The target was the ribonuclease VapC from Devosia.

Target sequence: MSGFLIDTNVVSETRKRNASPAAMDYLSRLESEHTYISVLTLGELRRGVVAKQATDKIMAAEFQSWLDDIEREYVGRTLTITAEIAHRWGEITSDRTRPVVDSLIAATAIVHGLTVVTRNVRDYQTLGIPVINPWN

Starting antibody Fv, numbered sequentially along each chain: VH: EVQLLESGGGLEQPGGSLRLSCVVSGFPLRDHGMNWVRQAPGKGLEWVAIILHIFGSKYHADSVKGRFTISRDDSKNTLFLQMNNLRAEDTAVYYCTTLITTDDGEYEDFWGQGTLVTVSS VL: DIVMTQSPLSLPVSPGEPASISCRSTQSLEYDDYNNLDWYLQKPGQSPQLLIYLASNRASGVPDRFSGSGSGTYFTLKISRVEAEDFGVYYCVQDLYLSYTFGQGTKLEIK

Every structure and binding outcome here was computed, and nothing was measured.

The first design carried VH Asp103→Asn in CDR-H3, where the aspartate only grazed the target's Pro21. Its predicted binding paralleled that of the starting design, which was retained. The asparagine brushed target Pro21 and Ala22, so the charge at this peripheral position seemed to matter little.

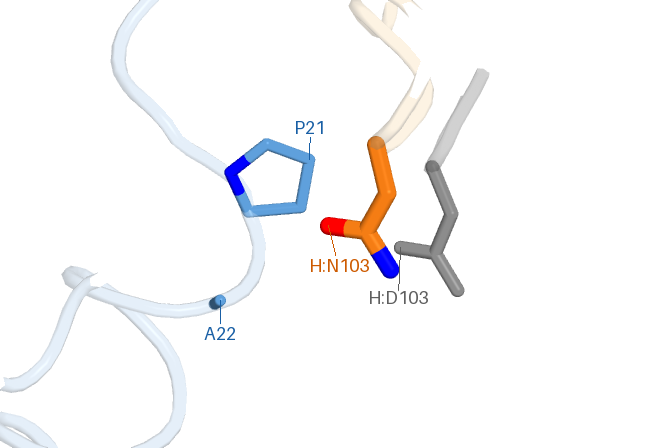
VH Asp103→Asn beside target Pro21 and Ala22, with the old side chain gray, the new one orange and target residues blue. Throughout, dashed lines are the polar contacts of just the one model drawn; the text counts only contacts that most of the models share.

VH Ile50→Trp replaced a CDR-H2 residue in light contact with the target's Arg17. Binding was expected to be greatly diminished. No reliable bound arrangement emerged, so the new contacts could not be read, but the indole was plausibly too bulky for the space beside that arginine.

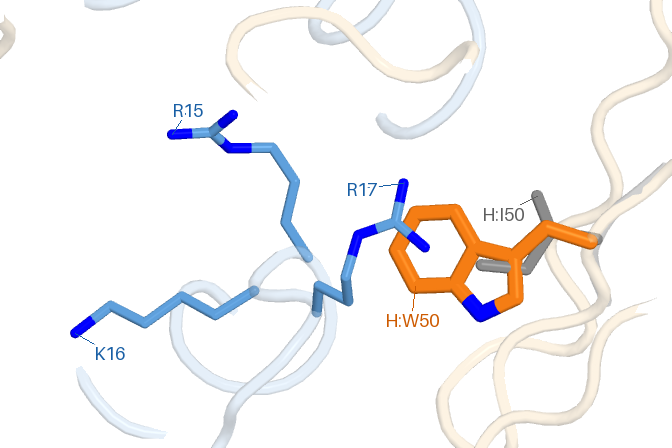
VH Ile50→Trp, superimposed on the earlier design's pose, with target Arg15, Lys16 and Arg17.

VH Ile50→Val shortened the same side chain next to target Arg17 by one carbon. The prediction was a loss in affinity. Valine still brushed the arginine, but VL Leu98 no longer rested against it, although VH Ser57 gained packing with target Asp69. The extra carbon may have helped keep the arginine's surroundings snug.

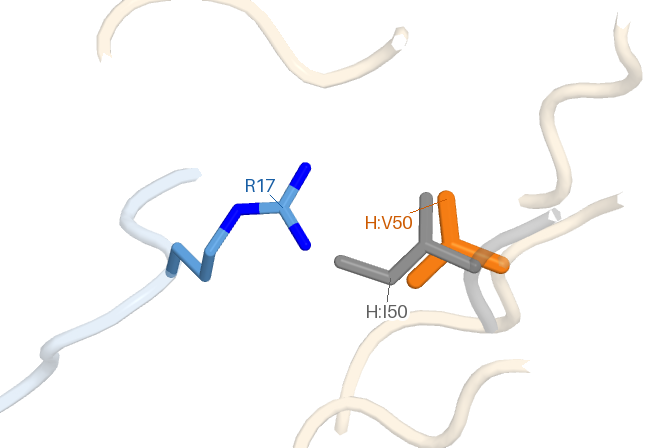
VH Ile50→Val beside target Arg17.

VH Ile50→Gln put a polar amide where the isoleucine had skimmed target Arg17. Introducing it lowered predicted binding sharply, and the complex could not be placed with confidence. Taken together, the larger, smaller and polar replacements suggested that both the shape and the hydrophobicity of isoleucine mattered, and it stayed.

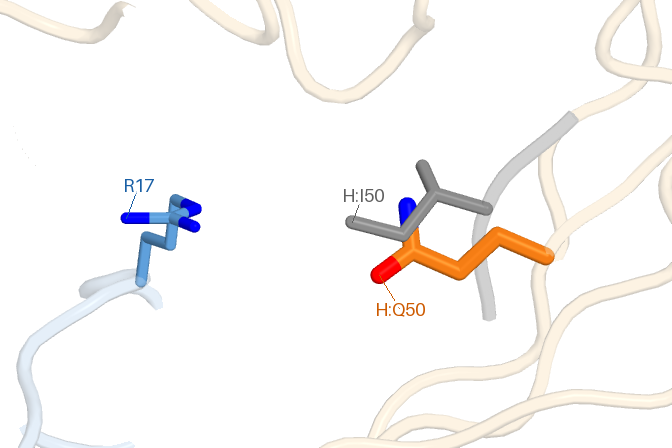
VH Ile50→Gln beside target Arg17.

VL Tyr97→Lys altered CDR-L3. The tyrosine lay against target Asp56, Ile58, Met59 and Glu62, and hydrogen-bonded to Asp56 and, through its backbone, to Arg17. The variant was predicted to underperform the starting design by a wide margin, with no dependable binding mode. Lysine might have complemented the nearby acids, but it probably could not replace a flat ring lying across that partly hydrophobic patch.

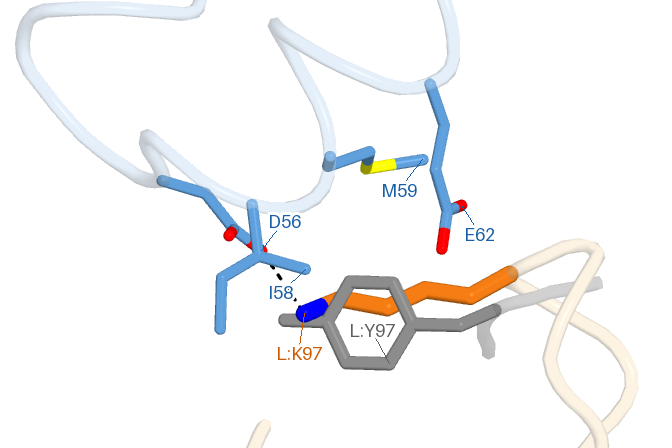
VL Tyr97→Lys with target Asp56, Ile58, Met59 and Glu62.

VH Phe55→Tyr added a hydroxyl to a CDR-H2 ring nestled among target Thr14, Ile70, Glu73 and Tyr74. Binding was expected to improve, and this became the best design so far. The tyrosine kept all of that packing and added a hydrogen bond to target Tyr74, the likely source of the gain.

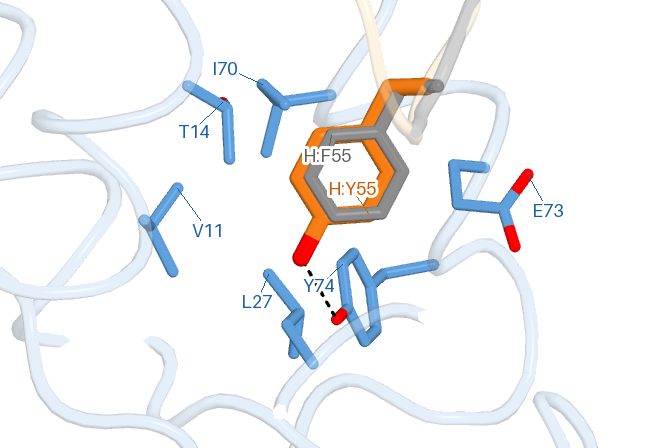
VH Phe55→Tyr among target Val11, Thr14, Leu27, Ile70, Glu73 and Tyr74.

On that background came VH Asp31→Ala in CDR-H1. The aspartate hydrogen-bonded to target Ser28 and sat close to the like charge of target Asp25. The computed result was a gain in affinity, and the substitution was carried forward with VH Tyr55. Alanine only skimmed target Met24, Asp25 and Ser28, and VH His53 lost its packing against target Ala19. Relief from charge repulsion apparently outweighed the lost contacts.

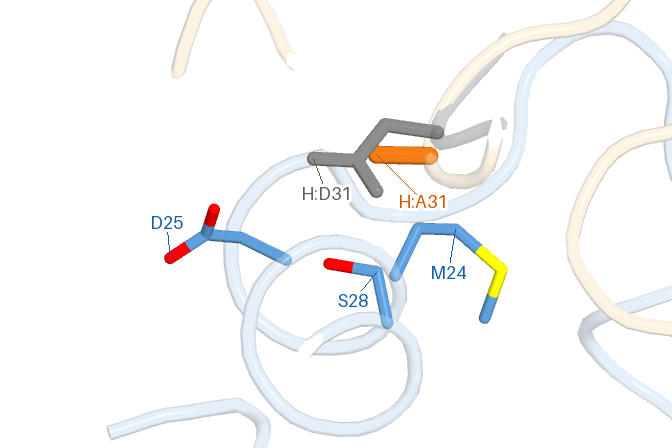
VH Asp31→Ala facing target Met24, Asp25 and Ser28.

VH Tyr107→Phe took the hydroxyl from a CDR-H3 residue that both leaned on and hydrogen-bonded to target Asn18. This left predicted binding essentially intact, and the tyrosine was kept. Phenylalanine preserved the packing without the hydrogen bond, which suggested that the bond was worth little.

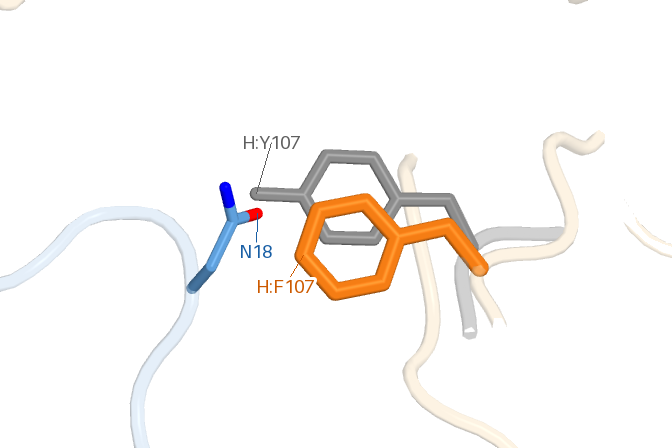
VH Tyr107→Phe beside target Asn18.

VH Thr101→Val, also in CDR-H3, changed a residue in glancing contact with target Asn18, Ala19 and Pro21. Its modelled binding matched the best design so far, which stood. Valine, similar in shape but nonpolar, settled more closely against Asn18 and Pro21, though apparently not enough to matter.

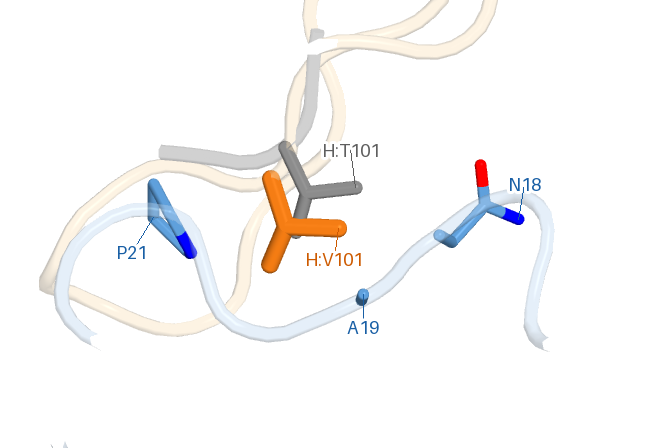
VH Thr101→Val near target Asn18, Ala19 and Pro21.

VL Leu98→Phe enlarged a CDR-L3 residue that rested on target Glu62 and used its backbone to hydrogen-bond to target Arg17 and Glu62. Expected binding was about the same, so leucine stayed. The ring packed against both residues, but the backbone bond to Arg17 disappeared. VH Tyr59 also lost contacts with target Ser65 and Trp66, while VH Ser57 gained one with Trp66. These changes may have cancelled out.

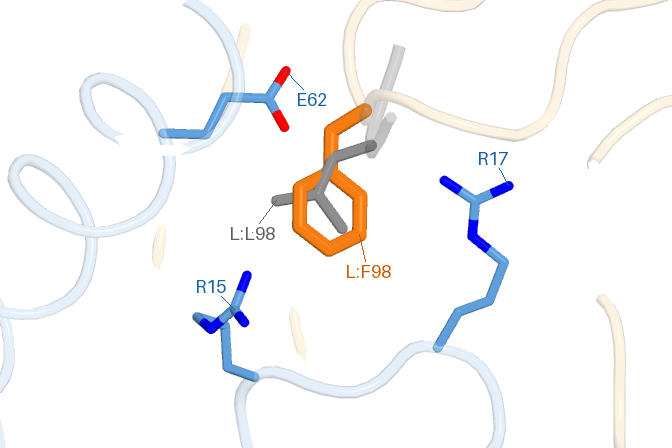
VL Leu98→Phe with target Arg15, Arg17 and Glu62.

VL Tyr97→His put a smaller ring where tyrosine covered target Asp56, Ile58, Met59 and Glu62. The prediction showed no real change in affinity, and the substitution was not adopted. Histidine kept the hydrogen bonds and the packing, except against Glu62. Elsewhere, VL Gln27 and VH Arg30 gained hydrogen bonds to the target while VL Tyr100 and VH Tyr107 lost theirs. Set beside the lysine result, this pointed to a preference for a ring able to bond to target Asp56.

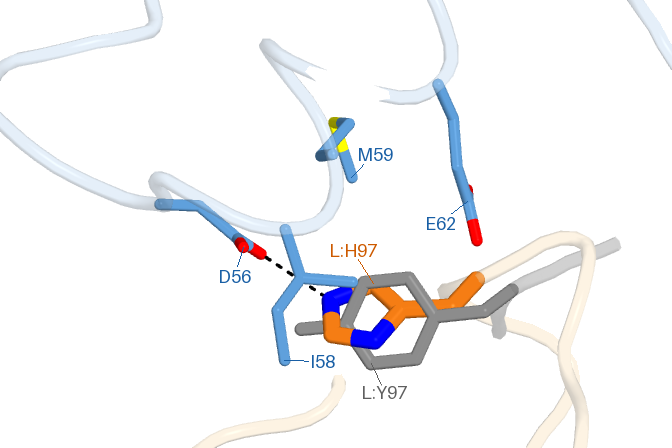
VL Tyr97→His with target Asp56, Ile58, Met59 and Glu62.

VL Asp95→Ser removed a CDR-L3 carboxylate that lay against target Arg17 in the best design so far. Introducing it left computed binding much as it was, and aspartate remained. Serine barely reached the arginine, so despite the opposite charges, the original contact probably contributed little.

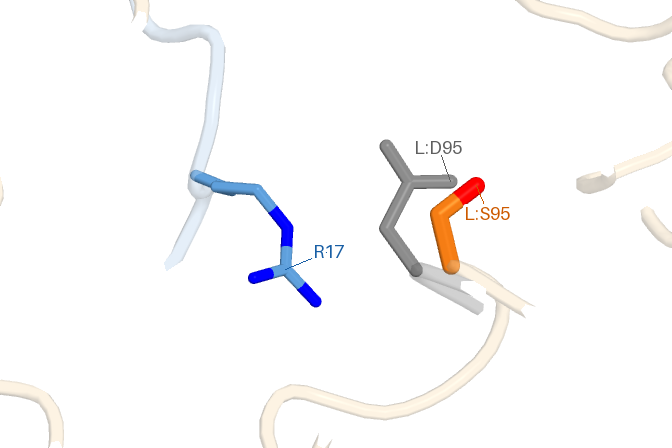
VL Asp95→Ser beside target Arg17.

VH Leu52→Tyr replaced a CDR-H2 side chain that rested against target Arg15. This variant was predicted to underperform the best design so far and was dropped. Tyrosine still met Arg15, and VH Arg30 gained hydrogen bonds to the backbone of target Leu27 and Ser28, but VH Tyr59 lost its hold on target Glu62 and Ser65. The larger ring may have shifted the loop away from that helix.

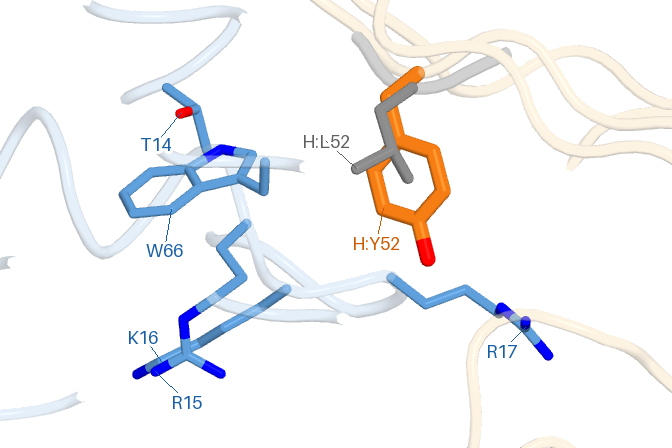
VH Leu52→Tyr among target Thr14, Arg15, Lys16, Arg17 and Trp66.

VH Tyr107→Arg exchanged the ring that touched and hydrogen-bonded to target Asn18 for a long, charged side chain. Binding was expected to be largely unaltered, and tyrosine again stayed. Arginine lay against Asn18 without the hydrogen bond, and VL Asp95 lost its packing with target Arg17. As with phenylalanine, simple contact seemed sufficient here.

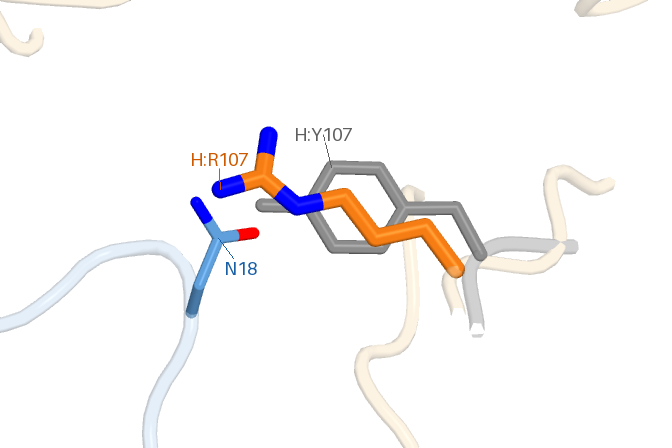
VH Tyr107→Arg beside target Asn18.

VH Asp103→Glu lengthened the acid that brushed target Pro21 and Ala22. There was no appreciable change in predicted affinity, and it was not carried forward. Glutamate made no persistent contact with the target, and VL Asp95 again eased off target Arg17. Like the asparagine result, this suggested a position on the fringe of the interface.

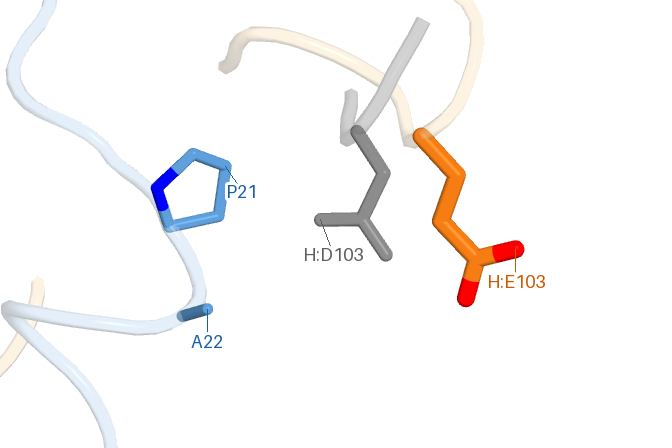
VH Asp103→Glu near target Pro21 and Ala22.

The best design overall combined VH Phe55→Tyr with VH Asp31→Ala. It was predicted to bind far better than the starting antibody, with a confidently modelled interface.

Final sequence: VH: EVQLLESGGGLEQPGGSLRLSCVVSGFPLRAHGMNWVRQAPGKGLEWVAIILHIYGSKYHADSVKGRFTISRDDSKNTLFLQMNNLRAEDTAVYYCTTLITTDDGEYEDFWGQGTLVTVSS VL: DIVMTQSPLSLPVSPGEPASISCRSTQSLEYDDYNNLDWYLQKPGQSPQLLIYLASNRASGVPDRFSGSGSGTYFTLKISRVEAEDFGVYYCVQDLYLSYTFGQGTKLEIK

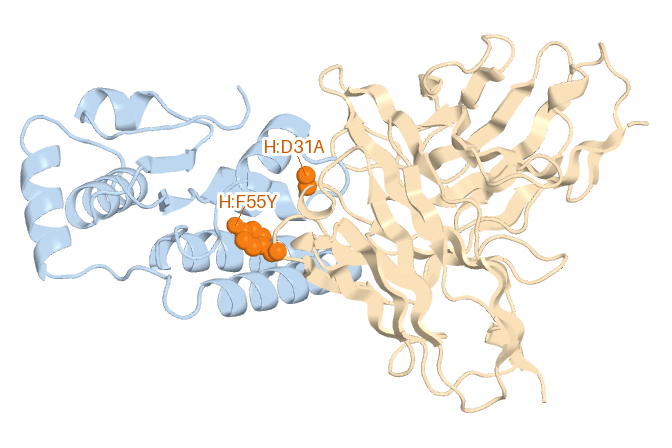
The whole final complex, with the target pale blue, the binder pale orange and the substituted VH Ala31 and Tyr55 side chains as orange spheres.

The predictions favored an interface carried mainly by CDR-H2 and CDR-L3. At VH 55 they preferred tyrosine, which packed among target Thr14, Ile70 and Glu73 and bonded to Tyr74. At VH 31, facing target Asp25, they preferred a small neutral residue to an acid. At VL 97 they favored a hydrogen-bonding ring, tyrosine or histidine, over lysine. Beside target Arg17 and Arg15 they favored the medium-sized aliphatic side chains of VH Ile50 and Leu52, and argued against more bulk at either position, or a smaller or polar residue at VH 50.

VH His53, Ile54, Ser57 and Tyr59, along with VL Tyr31, Leu96 and Tyr100, also contacted the target but were never varied, so their preferences remained unknown. VH 101, 103 and 107 and VL 95 and 98 tolerated the substitutions tried without benefiting. The predicted gains came from modest changes: adding a hydrogen bond to a ring that already fitted, and removing a charge that faced its like.